User: A phenylalanine on a loop between helices marks this site on an HTH LysR-type domain-containing protein from Lactococcus. How does the starting nanobody engage it?

Target: MFALLETFIAVFETKSFTRAASQCFISQPTATVRIKKLEEELKVQLFSRGQHQEVIPTESAHLLYPKALKTLNDWNELQFSFKKSDA

Starting nanobody: QVQLVESGGGSVQAGGSLRLSCAASGNTSSLERMGWFRQGPGKEREGVASIRTRIGITYYTDSVKGRFTISQDNAKNTIYLQMNSLKPEDTAMYFCAGTTNKAGLDVYGRGVDYWGRGTQVTVSS

Predicted complex (target, then binder):
């Protein structure tokens, strides 16, 4: 589930599929497939290529980025609160 | 400035377990990512596991998935590496790493701002 958002965050922050893949400890083809799947699920384009193959975040990517960070942070906090309570 | 100090290394028989700790001190609130790297005899240093400290996102190299777990104690500015089902090929000097750069600290050790001195793990057959 969250692997798509994690990979998106890495591409957004590094501006490179190759470096994002290295940061996520995955292959570049895997990173590319994850971004394509996320774009299909959200029905938007998140990245485009410039003249020299530079990775350019779209307006939708700029909108998604803070939301993706918040989603993952909230999930992490939720899991942590249940472990603290010994419930 | 951040200092990283590893502990918990040692010798163990194959199939055994060890838990490494890395305590961070100094301006630790600036750290965005931390991780574990290792360098075996005659090999290049390689990434083992990493964590994005505030969000808790973790990554593992394939050779350790299911056997090693990176975790953190936010209150103590410490990360851990629980190493289970150890194999002789896991024998290496293990280094803690940290970065203040969101885009840093990848499997090749690029974008690392701070390194620990390392702790030796030796797994005998």
């Amino acid at each position: 589930m969250f692997a798509l958002l994690e990979t998106f965050i890495a591409v957004f922050e590094t501006k490179s599929f190759t470096r994002a893949a290295s940061q996520c400890f995955i292959s570049q083809p895997t990173a590319t497939v994850r971004i394509k799947k996320l774009e299909e699920e959200l029905k938007v384009q998140l990245f485009s290529r410039g003249q020299h193959q530079e990775v350019i975040p779209t307006e939708s990517a700029h909108l998604l980025y803070p939301k993706a960070l918040k989603t993952l942070n909230d999930w992490n906090e939720l899991q942590f609160s249940f472990k603290k309570s010994d419930a | 400035q951040v200092q990283l100090v590893e502990s918990g290394g040692g010798s163990v028989q194959a199939g055994g377990s060890l838990r490494l700790s890395c305590a961070a001190s100094g301006n630790t609130s600036s750290l965005e990512r931390m991780g574990w790297f290792r360098q075996g005899p005659g090999k290049e240093r390689e990434g083992v596991a990493s964590i994005r400290t505030r969000i808790g996102i973790t990554y593992y190299t394939d050779s350790v998935k299911g056997r090693f777990t990176i975790s953190q104690d936010n209150a103590k500015n410490t990360i851990y590496l629980q190493m289970n089902s150890l194999k002789p090929e896991d024998t290496a000097m293990y280094f803690c790493a940290g970065t203040t750069n969101k885009a840093g600290l990848d499997v090749y050790g690029r974008g690392v701002d701070y390194w620990g001195r390392g702790t030796q793990v030796t797994v005998s057959s």

Advisor: Every structure and binding effect here, however believable, is computed rather than measured. Numbering is sequential along each chain, not by an antibody scheme, and residues are the nanobody's unless marked as the target's.

That phenylalanine, target Phe25, meets Ser50 and Tyr59 of CDR2 and Val107 of CDR3. Arg33 of CDR1 and Arg52 of CDR2 form salt bridges with target Glu13, while Ile55 and Ile57 rest against target Leu72. CDR3 runs along target Ser22 and Gln23, making several backbone hydrogen bonds. This is the initial working design.

User: What does Asp106 to Ser do?

Advisor: Predicted affinity is far lower, so Asp106 stays. This CDR3 aspartate lies against target Ser22 and Gln23. With serine, the nanobody cannot be placed reliably, leaving no new contacts to interpret.

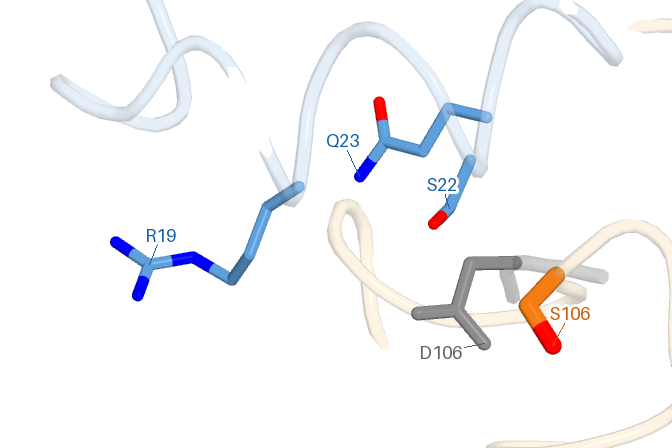
Asp106 to Ser, with the old side chain gray, the new one orange, and target Arg19, Ser22 and Gln23 blue. Here and below, any dashes link polar atoms that lie close in one sampled model; some don't hold up in repeat predictions, and the text doesn't count them.

User: And Tyr59 to His?

Advisor: It is expected to help, and joins the working design. Like tyrosine, histidine rests on target Cys24 and Phe25, but it also hydrogen-bonds to the backbone of that cysteine. The smaller ring probably places a nitrogen within reach of the backbone without sacrificing packing.

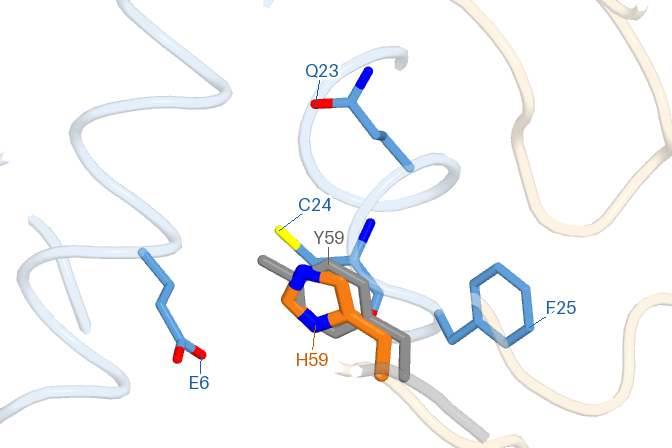
Tyr59 to His beside target Cys24 and Phe25.

User: What about Lys102 to Arg with Gly104 to Tyr?

Advisor: The pair underperforms badly in silico and is dropped. Both original CDR3 residues bond to target Gln23 through their backbones, and Lys102 also touches target Glu13. The edited nanobody has no dependable pose. A bulky ring may disrupt the loop, but this round cannot separate the edits.

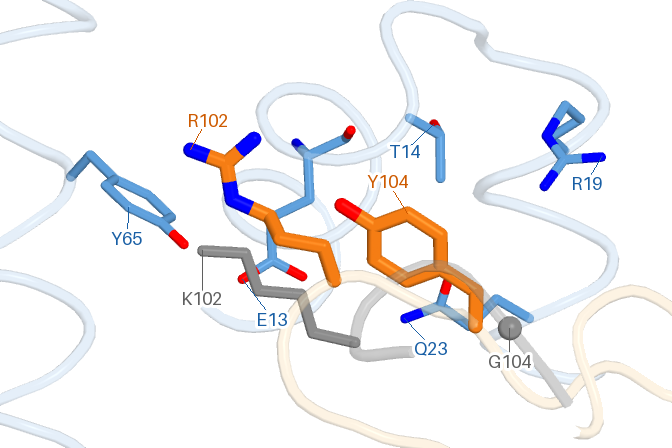
Lys102 to Arg and Gly104 to Tyr near target Glu13, Gln23 and Tyr65.

User: How does Gly104 to Ser fare?

Advisor: It is expected to hurt greatly, so glycine remains. The backbone hydrogen bond to target Gln23 survives, so the contacts do not explain the loss. Perhaps the loop needs glycine's small size or unusual backbone freedom.

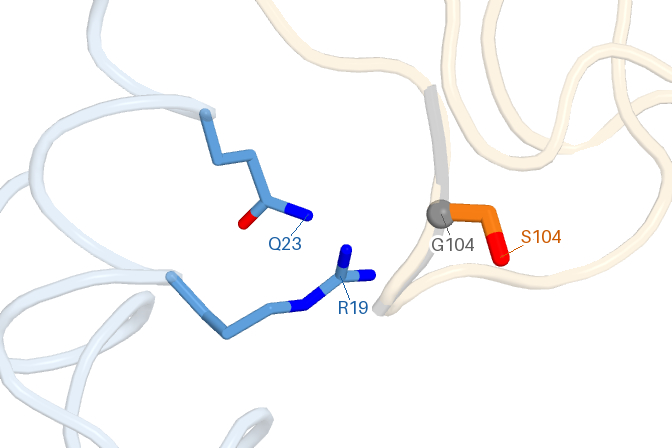
Gly104 to Ser beside target Arg19 and Gln23.

User: What comes of Thr58 to His with His59 to Lys?

Advisor: Predicted affinity is much lower, and neither is kept. Thr58 only grazes target Glu6, and His58 finds no lasting partner. Lys59 still lies against target Cys24 and Phe25 and adds packing and a salt bridge with target Glu6, but loses the bond to the cysteine's backbone. That may be a poor exchange, though His58 could also be responsible.

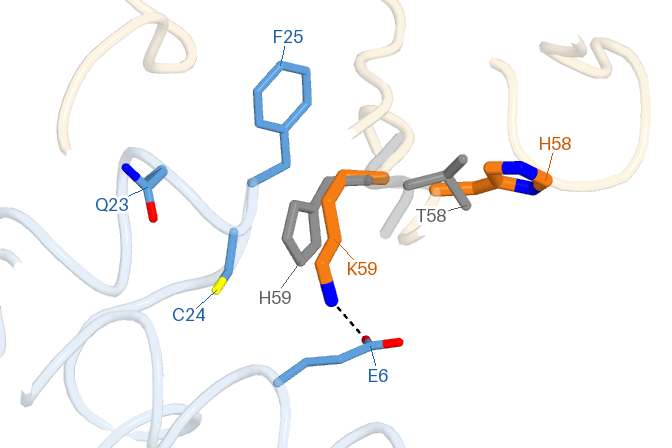
Thr58 to His and His59 to Lys near target Glu6, Cys24 and Phe25.

User: And Arg33 to Leu with Ile57 to Asn?

Advisor: Together they are expected to hurt severely, and both are discarded. Arg33 pairs with target Glu13 and hydrogen-bonds to target Gln23, while Ile57 contacts target Glu6 and Leu72. Afterwards no trustworthy pose emerges. Removing a positive charge or putting a polar group beside a leucine could each be costly.

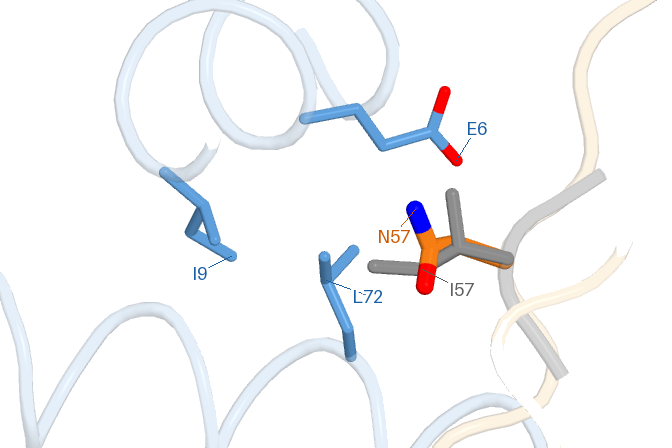
Ile57 to Asn among target Glu6, Ile9 and Leu72.

User: What does Lys102 to Arg do alone?

Advisor: Predicted affinity is essentially unchanged, so lysine stays. Arginine preserves the contact with target Glu13 and the backbone bond to target Gln23, adding a hydrogen bond to target Tyr65 without evident benefit. This points to Tyr104 as the likely problem in the earlier pair.

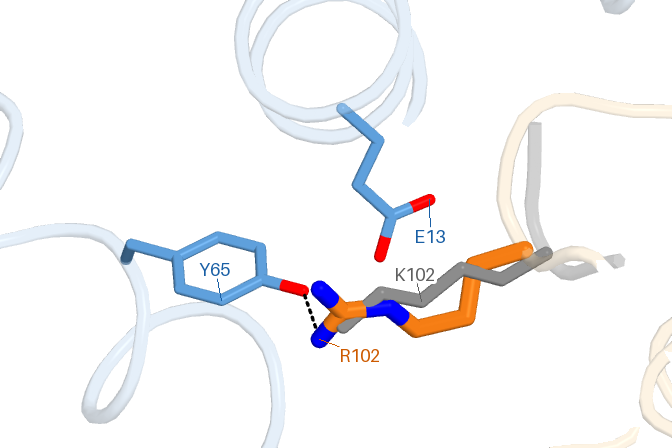
Lys102 to Arg beside target Glu13 and Tyr65.

User: How about Asp106 to Thr?

Advisor: It underperforms by a wide margin in silico and is set aside. Threonine still touches target Ser22 and Gln23, but Ser50 leaves target Phe25, Tyr108 leaves target Ser22, and His59 loses its bond to target Cys24. Since serine also fares poorly, aspartate's charge or shape may help position the loop.

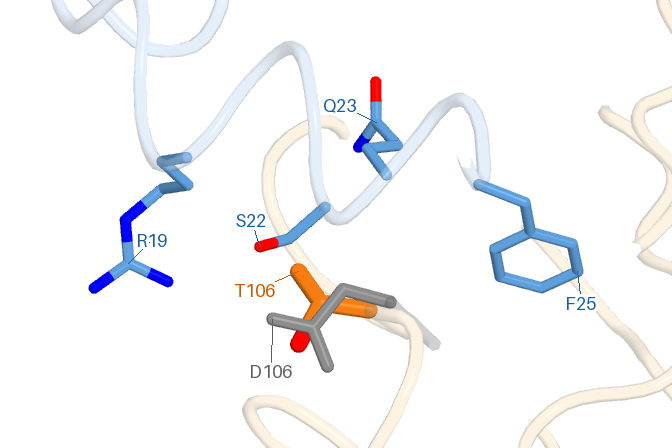
Asp106 to Thr near target Arg19, Ser22, Gln23 and Phe25.

User: And Gly104 to Pro?

Advisor: Predicted affinity is far lower, and glycine is retained. A pose with a backbone bond to target Gln23 gives way to no reliable placement. Proline restricts the backbone and lacks an amide hydrogen, though the serine result suggests that even a modest side chain is unwelcome here.

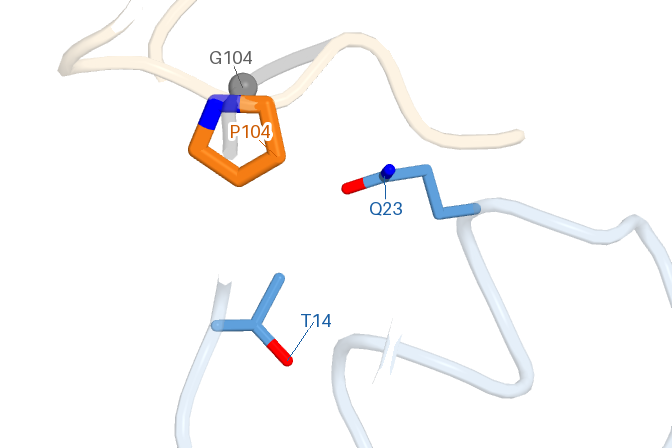
Gly104 to Pro beside target Thr14 and Gln23.

User: What about Ser50 to Ile with Ala103 to Gly?

Advisor: This combination is expected to hurt substantially and is not adopted. Ile50 touches target Phe25 as serine does, and Thr61 joins it there. Gly103 keeps alanine's backbone bond to target Gln23 and adds one to target Arg19, while Arg33 stops resting against that glutamine. Crowding at position 50 or a looser CDR3 might be responsible, but the contacts do not settle it.

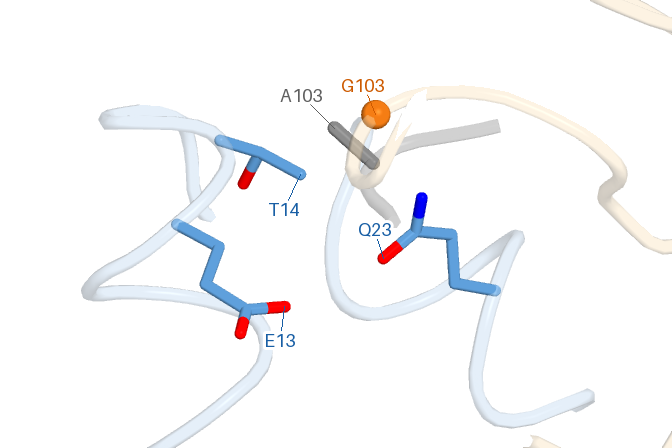
Ala103 to Gly near target Glu13, Thr14 and Gln23.

User: How does Val107 to Ile fare?

Advisor: It performs about equally in silico, so valine stays. Both residues lie against target Ser22 and Phe25 and bond backbone to backbone with that serine. The extra carbon seems to fit without adding anything.

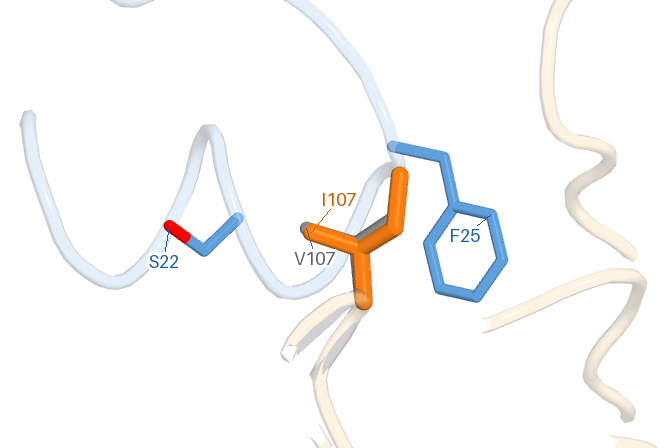
Val107 to Ile beside target Ser22 and Phe25.

User: What comes of Arg33 to Gly with Lys102 to Tyr?

Advisor: The pair strongly underperforms in silico and is dropped. Gly33 has none of arginine's hold on target Glu13 and Gln23, and Tyr102 only brushes the glutamate that lysine lies against. Ile55 also leaves target Leu72, and Gly104 loses its bond to target Gln23. Removing two positive charges around an acidic residue is a plausible cause, though each edit's share is unknown.

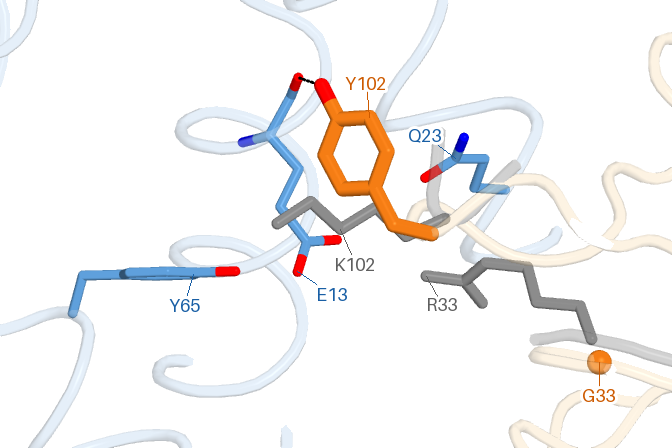
Arg33 to Gly and Lys102 to Tyr near target Glu13, Gln23 and Tyr65.

User: And Ile57 to Leu?

Advisor: Predicted affinity is lower, so the working design is unaltered. Leucine keeps the contact with target Glu6 but loses target Leu72. The two side chains are isomers, which suggests that shape matters: branching next to the backbone may present a better surface to the target's leucine.

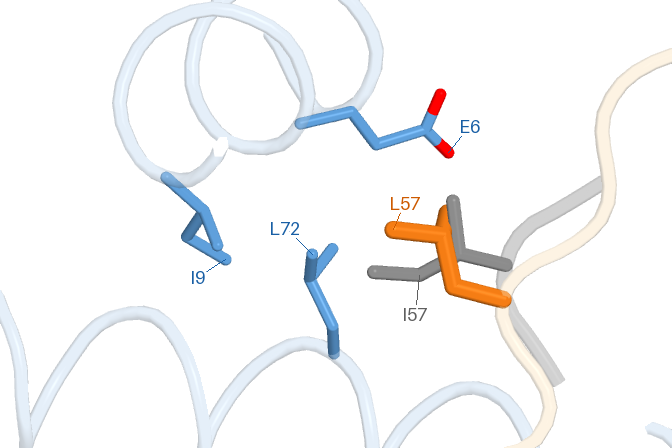
Ile57 to Leu among target Glu6, Ile9 and Leu72.

User: What does Arg110 to His do?

Advisor: It is expected to make little difference, and arginine remains. This CDR3 arginine hydrogen-bonds to target Ser22, whereas histidine makes no persistent contact. The bond may be worth little, or its loss may be offset by less repulsion from target Arg19, which lies near Arg110 in the starting model.

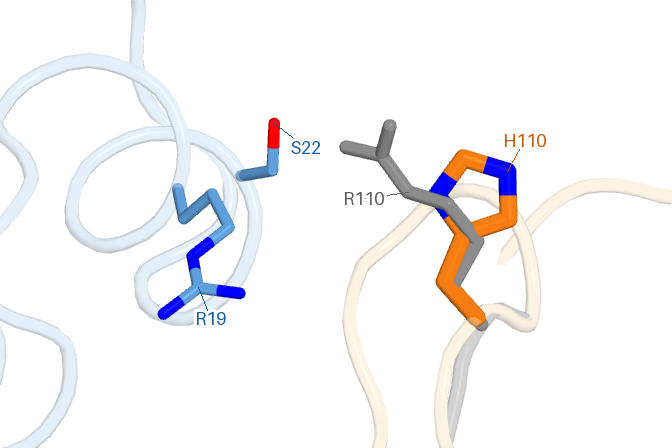
Arg110 to His beside target Arg19 and Ser22.

User: How about Ala103 to Val?

Advisor: Predicted affinity is higher, and Val103 is carried forward with His59. Alanine's backbone bond to target Gln23 gives way to valine packing against target Glu13 and Thr14. Arg33 and Lys102 also lose their hydrogen bonds to target Gln23, and Ile55 leaves target Leu72. Covering the helix with a larger nonpolar side chain apparently outweighs those losses.

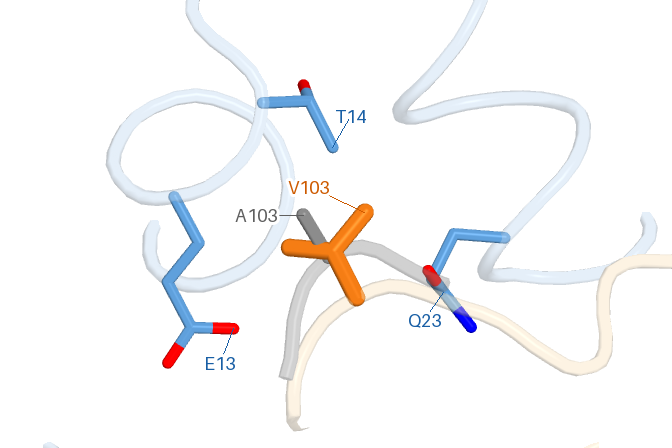
Ala103 to Val near target Glu13, Thr14 and Gln23.

User: And Gly104 to Glu?

Advisor: It is expected to hurt greatly, so glycine stays. Glutamate loses the backbone bond to target Gln23 and scarcely reaches that residue, although Arg33 and Val103 now bond to it. Ser50 parts from target Phe25, and Arg110 loses its bond to target Ser22. With such different replacements all faring poorly, the loop probably depends on having no side chain here.

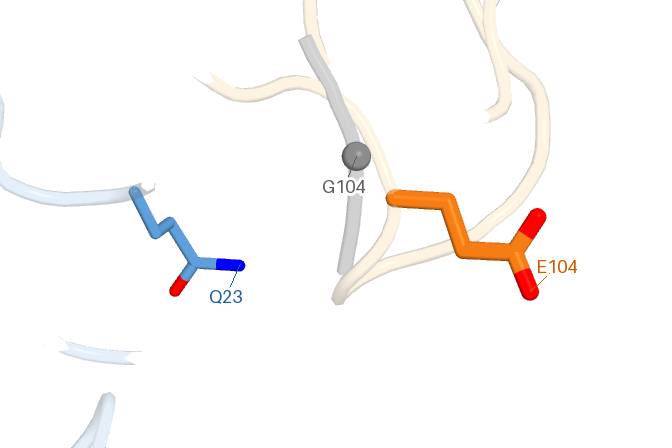
Gly104 to Glu beside target Gln23.

User: What does Asp106 to Thr do with Val103 present?

Advisor: Again it underperforms heavily in silico, and aspartate is kept. Either residue touches target Ser22, but with threonine, Tyr108 and Arg110 lose their contacts with that serine, while Ile55 recovers target Leu72. Tyr108 disengages in both threonine rounds, supporting the idea that aspartate organizes this stretch of CDR3.

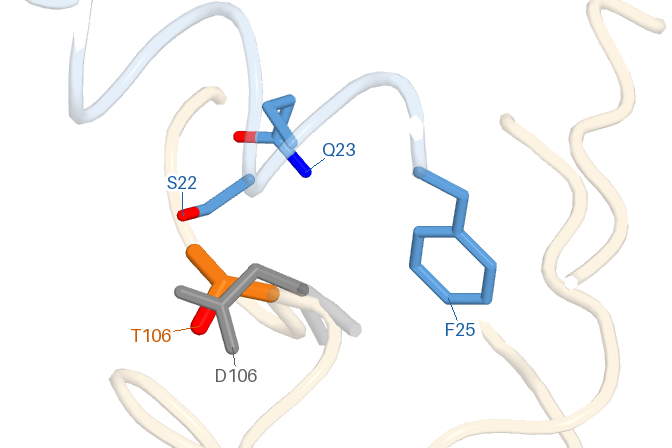
Asp106 to Thr near target Ser22, Gln23 and Phe25.

User: What about Arg54 to Val with Ile57 to Val?

Advisor: The pair outperforms the working design in silico, and both CDR2 edits are kept. Arg54 only skims target Asn73 and Asn76, whereas Val54 bonds to the latter through its backbone. Val57 retains target Glu6 and Leu72, and Ile55 returns to that leucine. Compact, branched side chains may seat the loop better against the helix, but neither edit can be credited alone.

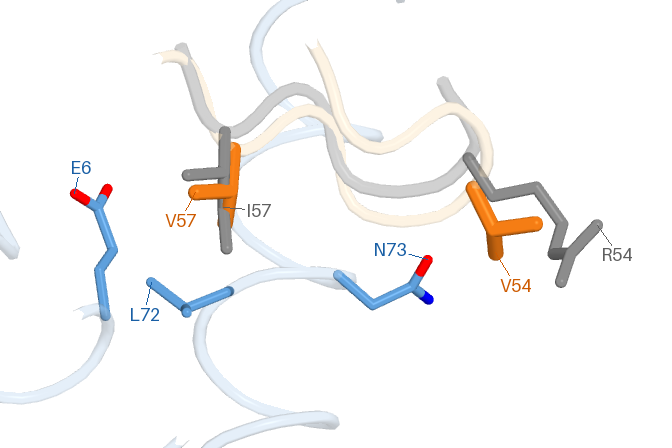
Arg54 to Val and Ile57 to Val near target Glu6, Leu72 and Asn73.

User: Which design comes out best overall?

Advisor: The one combining Arg54 to Val, Ile57 to Val, Tyr59 to His and Ala103 to Val: QVQLVESGGGSVQAGGSLRLSCAASGNTSSLERMGWFRQGPGKEREGVASIRTVIGVTHYTDSVKGRFTISQDNAKNTIYLQMNSLKPEDTAMYFCAGTTNKVGLDVYGRGVDYWGRGTQVTVSS

Its predicted affinity is far higher than the starting nanobody's, and its interface is modelled with confidence. The framework also participates: Gln72 and Asn74 rest on target Phe80, and the nanobody's Arg19 forms a salt bridge with target Asp86.

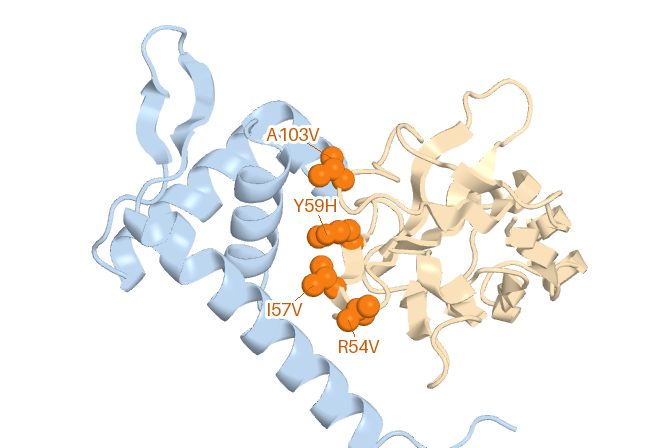
The final complex, with the target pale blue, the nanobody pale orange and the side chains that differ from the start as orange spheres.

User: What does this target want from a binder?

Advisor: The predictions favor positive charge around target Glu13, supplied by Arg33, Arg52 and lysine or arginine at 102, although no round isolates Arg33 or changes Arg52. They favor valine at 103 to cover target Glu13 and Thr14, and histidine at 59 to combine packing on target Phe25 with a bond to the neighboring backbone. Near target Leu72, they prefer a nonpolar residue branched close to the backbone at 57, with valine at both 54 and 57 doing best.

Along target Ser22 and Gln23, they favor keeping Gly104 and Asp106, while 107 accepts valine or isoleucine and 110 tolerates histidine. They argue against any side chain at 104, serine or threonine at 106, leucine at 57, and combinations that strip positive charge from around target Glu13.